Client: A phenylalanine on a loop stands out in the binding site of my target, a bacterial RelE/StbE family addiction module toxin.

The target sequence: MFEIKIAPQAAADLLEIKDYIENELQNPIAAHNTISKIIETYENLTVFPNVGIPVEKYVSFPTDYKFVLANNYSIFYRIEDEVIRIVRILYSRRDFVRILFGENSK

My starting minibinder: MSRRWRRYARRRYRRFRRRLRRLLRRIRRRLRRNGDDDDDDDEFFDAIIEHFDDLAEEAIENEDPEDFEALMNFYA

Predicted starting complex, target first:
Amino acid sequence: MFEIKIAPQAAADLLEIKDYIENELQNPIAAHNTISKIIETYENLTVFPNVGIPVEKYVSFPTDYKFVLANNYSIFYRIEDEVIRIVRILYSRRDFVRILFGENSK
Amino acid sequence: MSRRWRRYARRRYRRFRRRLRRLLRRIRRRLRRNGDDDDDDDEFFDAIIEHFDDLAEEAIENEDPEDFEALMNFYA
Repeated sequence: MFEIKIAPQAAADLLEIKDYIENELQNPIAAHNTISKIIETYENLTVFPNVGIPVEKYVSFPTDYKFVLANNYSIFYRIEDEVIRIVRILYSRRDFVRILFGENSK
Repeated sequence: MSRRWRRYARRRYRRFRRRLRRLLRRIRRRLRRNGDDDDDDDEFFDAIIEHFDDLAEEAIENEDPEDFEALMNFYA
């Protein structure tokens, strides 16, 4: 049975998304619905862990990261044994290669 | 699994695939409205469709109705 763990960076991503929609866009109902959809989507990964699109399709180096979509957000994760680790949650079309892999080089 | 199930599964996947394409078009429309679109968007979304095509074909060829149903219901 797969267990979901959220990395600190992904938890921070969720708060940033919630705060942006709620406060900058002045839409707390949309903030709630968006966060709920994101959480519901990655919790469903326990049913089909390999449903995510391999990030390897978009880069020139090996990686085991995958992603799924929730509205306009990409949920990046990896599978370690029977743990699904949510790594980042980013607005679609952000430069996820730099964010996922460039930040580790610092 | 019977030929009848495979025909049913492929028909059901075609309906899911149309739904997925509609979802992706909605996302593309939002990105375009925000000025975020570019040529890489087509390849990004095409790879998503290709991945789901591969997953569905694998579930059908392996005669695995549980994986097939999980795939069909993931975005339900």

Consultant: That is target F48, met by the binder's second and third helices, while the first helix reaches target N72, Y91 and R93. Every structure and outcome here comes from computation, not measurement. Each mutant makes replacements in the incumbent, the best binder so far.

Client: What happens with A to P at position 47 and D to H at position 67?

Consultant: The pair is predicted to be highly advantageous and becomes the incumbent. In helix 2, proline adds target K57 to alanine's contact with Y58, and binder E50 gains a salt bridge to that lysine. In helix 3, histidine rests against target F48, which aspartate only grazed. A ring plausibly suits that aromatic neighbour better than a charge, though either replacement could be responsible.

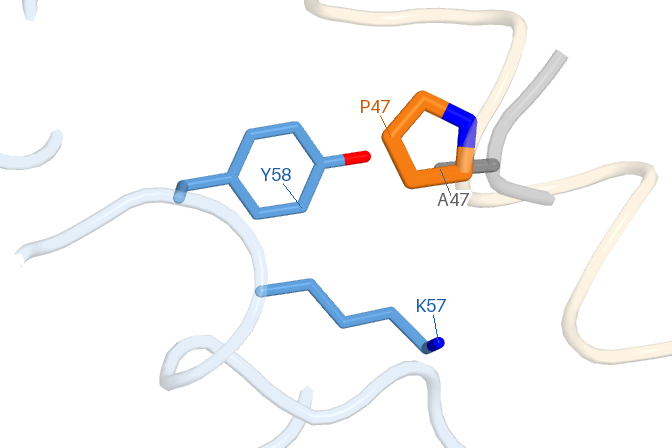
A to P at position 47 beside target K57 and Y58, with the old side chain gray, the new orange and target residues blue. Dashes in these pictures mark polar contacts in a single prediction; the text counts only contacts that most of the models share.

Client: And I to M at position 48 with L to F at position 55?

Consultant: Expect sharply reduced affinity. Methionine keeps isoleucine's partners, target I53 and F67, but phenylalanine trades target F48 for polar N50. Binder F44 and F52 also lose hydrophobic contacts, suggesting that helix 2 fits less well.

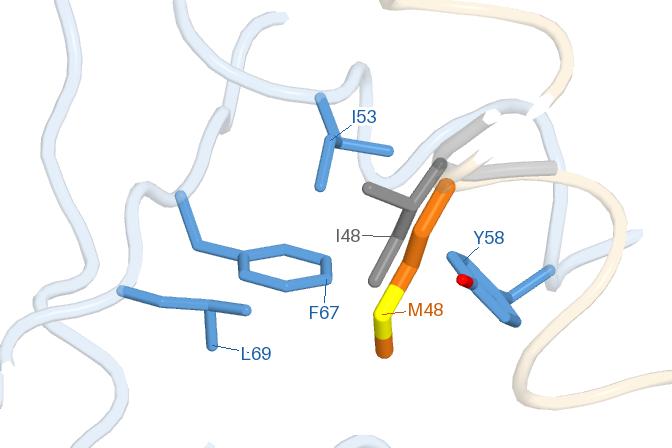
I to M at position 48, with target I53, Y58, F67 and L69.

Client: What about D to Y at position 36, H to Y at position 51 and F to Y at position 52?

Consultant: This mutant is expected to enhance affinity, and all three carry forward. Loop position 36, previously unengaged, now lies against target R93. Binder Y51 hydrogen-bonds to the target backbone at N50 and G52, instead of V51 and G52, and reaches K57. Binder Y52 adds a bond to target V51's backbone and contact with I53. Tyrosine can both cover a loop and satisfy its exposed polar groups.

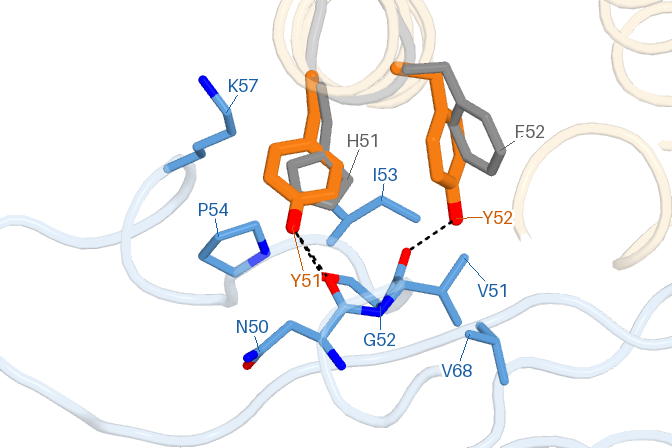
H to Y at position 51 and F to Y at position 52, along target N50 through P54.

Client: Suppose we take I to N at position 27 and F to Y at position 74?

Consultant: That is predicted to be severely damaging. In helix 1, asparagine keeps target N72 but loses N71. Tyrosine occupies phenylalanine's pocket among target L45, V51 and V68, adding a bond to T41's backbone. Burying a hydroxyl may cost more than that bond returns, or losing isoleucine may be the problem.

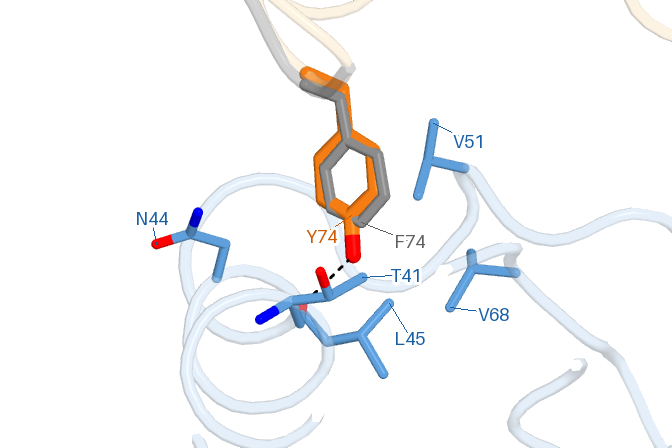
F to Y at position 74, amid target T41, N44, L45, V51 and V68.

Client: How do E to D at position 43 and A to L at position 59 fare?

Consultant: They are predicted to be advantageous, giving a new incumbent. Position 43 stays marginal, while leucine reaches target F48, which alanine did not, and binder L71 leaves it. Binder D40 and F44 gain target R94, and binder I27 gains target L69, so the benefit may be spread out.

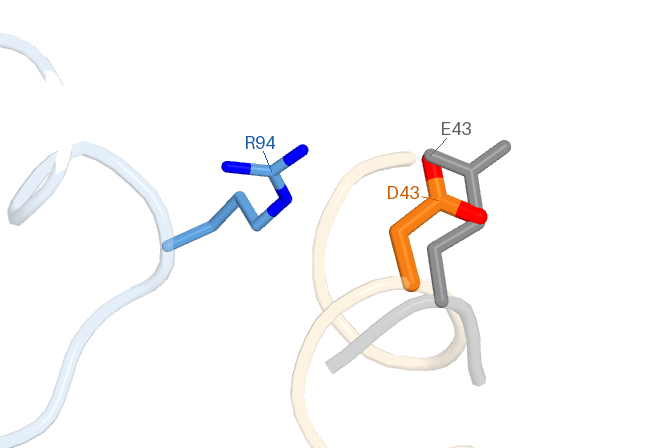
E to D at position 43, near target R94.

Client: What of I to H at position 27 with L to F at position 55?

Consultant: Affinity is expected to fall. Histidine hydrogen-bonds to target N72 and S92 but gives up L69, while phenylalanine retains target F48. Binder L23, N34 and Y36 also lose interactions, so the new bonds may come at the expense of helix 1's seating.

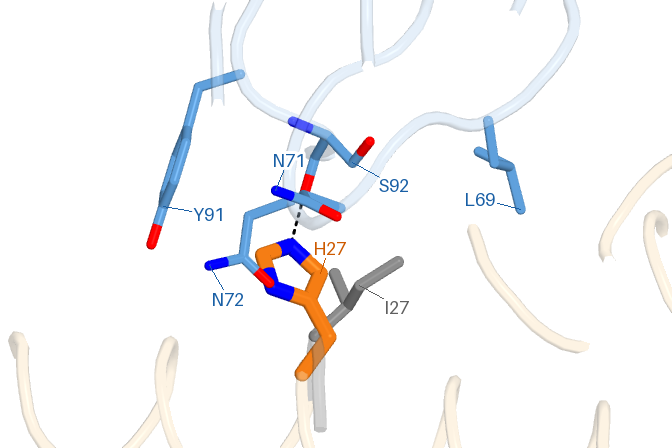
I to H at position 27, with target L69, N72, Y91 and S92.

Client: And P to V at position 47 plus A to M at position 70?

Consultant: Together they are predicted to be damaging. Valine keeps proline's partners, and methionine adds target V47 to F48. Those local contacts don't explain the decline, though elsewhere the binder loses contacts with target L69 and R94.

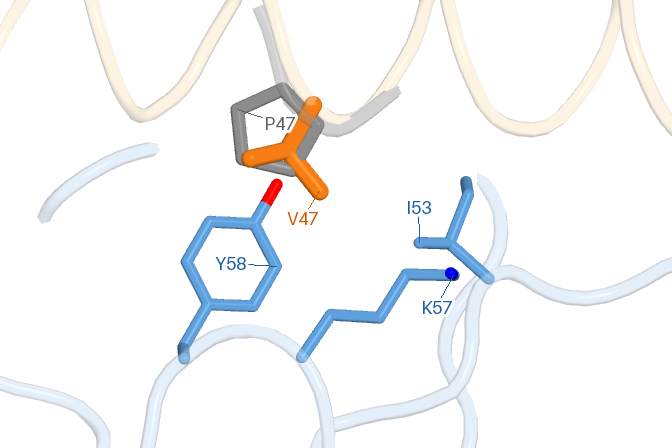
P to V at position 47, with target I53, K57 and Y58.

Client: What follows from D to E at position 40 and Y to H at position 51?

Consultant: They are predicted to be tolerated, leaving the incumbent in place. Position 40 exchanges contact with target R94 for a salt bridge to R93. Histidine keeps tyrosine's packing partners and still bonds to the loop backbone, apparently doing a similar job.

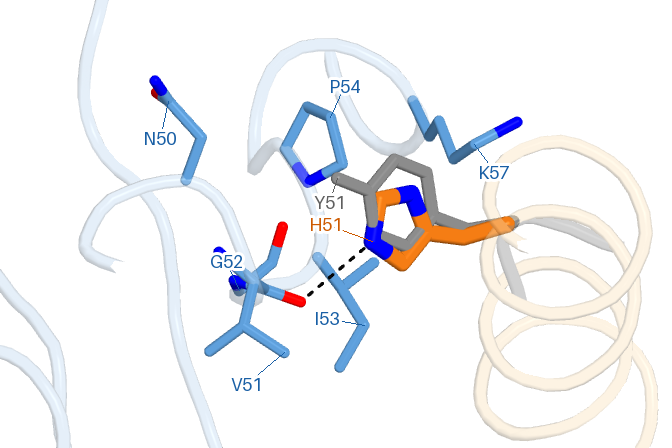
Y to H at position 51, with target N50, V51, G52 and K57.

Client: How about P to A at position 47 and H to E at position 67?

Consultant: A large reduction in affinity is expected. Alanine keeps target Y58 but loses K57, and glutamate puts a charge where histidine's ring met target F48. This nearly reverses the first mutant, again without separating the two positions.

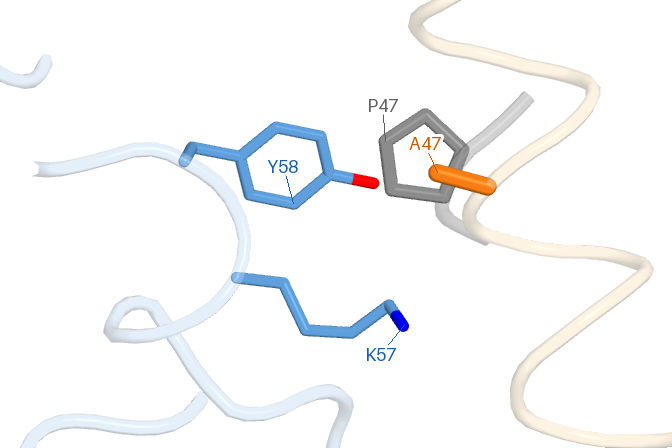
P to A at position 47, beside target K57 and Y58.

Client: Consider L to Q at position 24, L to Y at position 55 and A to P at position 70.

Consultant: That combination is predicted to be very damaging. Glutamine loses a glancing contact with target L69. Tyrosine leaves target F48 and merely brushes N50, and binder L59 loses that phenylalanine too. Proline still touches it, but may strain helix 3.

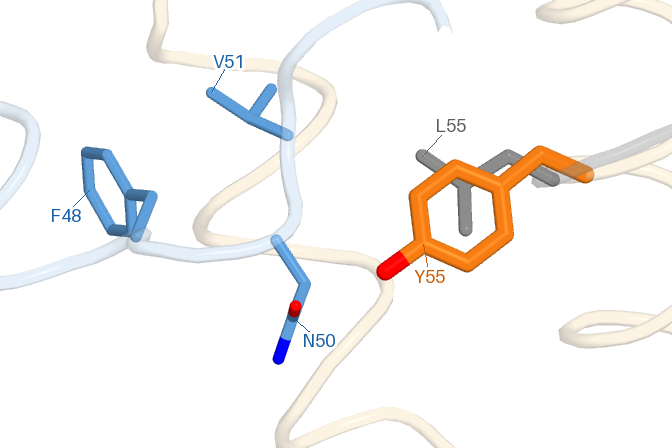
L to Y at position 55, with target F48, N50 and V51.

Client: What about R to M at position 26 with Y to F at position 52?

Consultant: This mutant is expected to reduce affinity. Methionine loses arginine's faint touch on target N72. Phenylalanine keeps target I53 but loses both packing and the backbone bond at V51. The missing hydroxyl is a plausible cause, although helix 1 also slips off target L69.

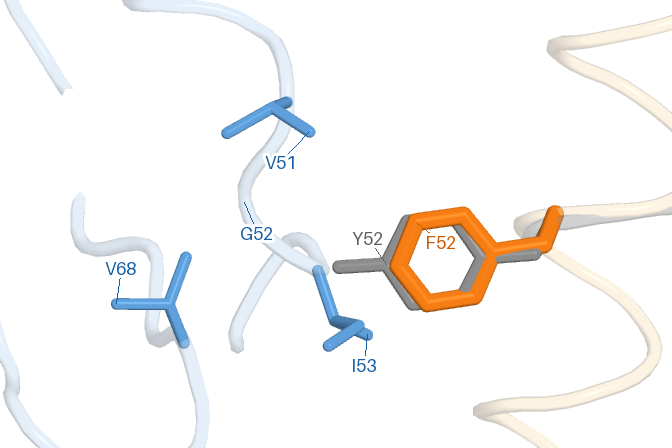
Y to F at position 52, with target V51, G52, I53 and V68.

Client: And Y to E at position 36 with Y to H at position 51?

Consultant: Predicted affinity is about unchanged, so the incumbent stays. Glutamate loses tyrosine's hold on target R93, but binder D41 forms a salt bridge there, perhaps compensating. Histidine again maintains packing and backbone bonding along the target loop.

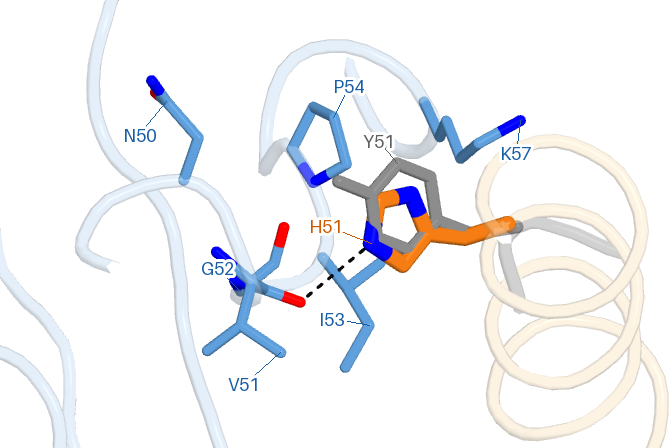
Y to H at position 51, along target N50 through P54.

Client: What do D to T at position 40 and I to L at position 48 do?

Consultant: They are predicted to be damaging. Threonine adds a hydrogen bond to target R94, and leucine adds target L69 to I53 and F67. However, binder F44 loses target R93 and R94, which may outweigh those gains.

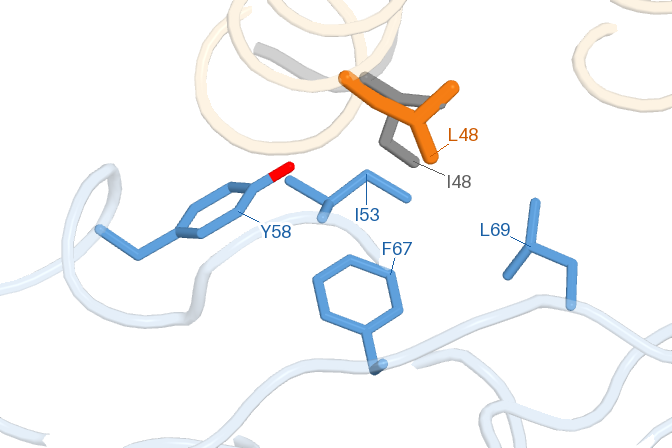
I to L at position 48, with target I53, Y58, F67 and L69.

Client: Take I to L at position 27, Y to N at position 51 and Y to F at position 52.

Consultant: Affinity is expected to drop steeply. Leucine moves from target L69, N72 and S92 to F67. Asparagine keeps a bond to target N50's backbone but none of the ring's packing, and phenylalanine loses the bond to target V51. The whole binder shifts, making blame hard to assign.

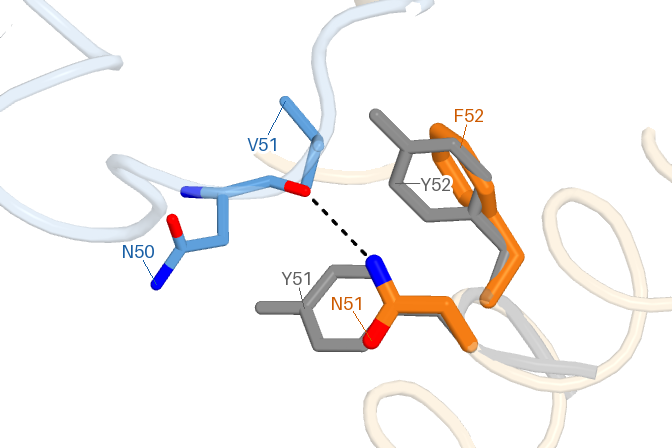
Y to N at position 51 and Y to F at position 52 near target N50 and V51, with the old binder overlaid on the new pose.

Client: How does R to S at position 26 fare with D to W at position 40?

Consultant: The pair is predicted to be tolerated, without displacing the incumbent. Serine loses a marginal contact. Tryptophan leaves target R94 for L69 and S92, and binder D39 gains a salt bridge to target R93. Losses at binder Y36 and F44 may cancel these additions.

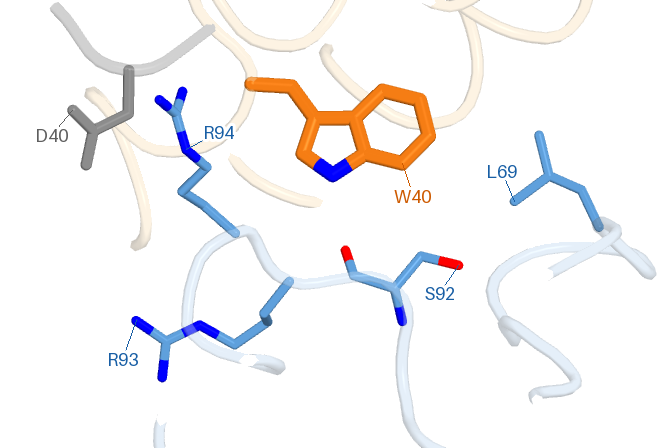
D to W at position 40 near target L69, S92, R93 and R94, with the old binder overlaid on the new pose.

Client: And D to A at position 43, Y to E at position 52 and H to R at position 67?

Consultant: These are predicted to be severely damaging. The mutant cannot be placed reliably, so its contacts are unknown. Aspartate was peripheral, whereas the rings covered target V51, I53 and F48; charged side chains plausibly suit those nonpolar surfaces poorly.

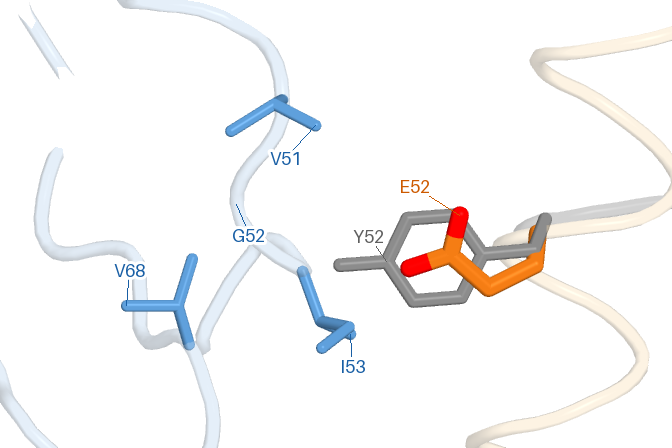
Y to E at position 52 near target V51, G52, I53 and V68, with the mutant overlaid on the incumbent's pose.

Client: Which design comes out best?

Consultant: The one carrying Y36, D43, P47, Y51, Y52, L59 and H67. Its interface is confidently modelled, and it is expected to bind far better than the start.

Its sequence: MSRRWRRYARRRYRRFRRRLRRLLRRIRRRLRRNGYDDDDDDDFFDPIIEYYDDLAEELIENEDPEHFEALMNFYA

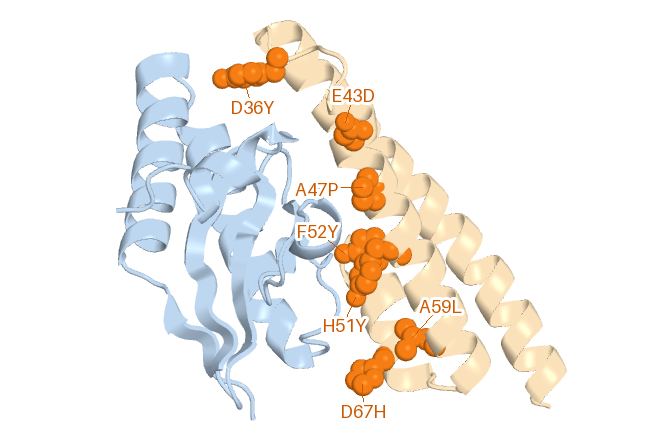
The final complex, target pale blue and binder pale orange, with side chains differing from the start as orange spheres.

Client: So what does this target want?

Consultant: The predictions favor surrounding target F48 with binder L55, L59, H67 and a small A70. Along the adjoining target loop, they favor hydrogen-bonding rings: tyrosine or histidine at binder position 51, and tyrosine at 52. Binder I27, F44, I48 and F74 supply hydrophobic packing, with P47 against target K57 and Y58. Binder positions 36 and 40 appear more flexible.

Because replacements come in groups, individual preferences remain inferences. Still, the predictions disfavor mutants with polar residues at 27, aromatics at 55, glutamate or arginine at 67, a hydroxyl at 74, or reshaped side chains at 47 and 48. They favor preserving existing packing over adding a hydrogen bond that disturbs it.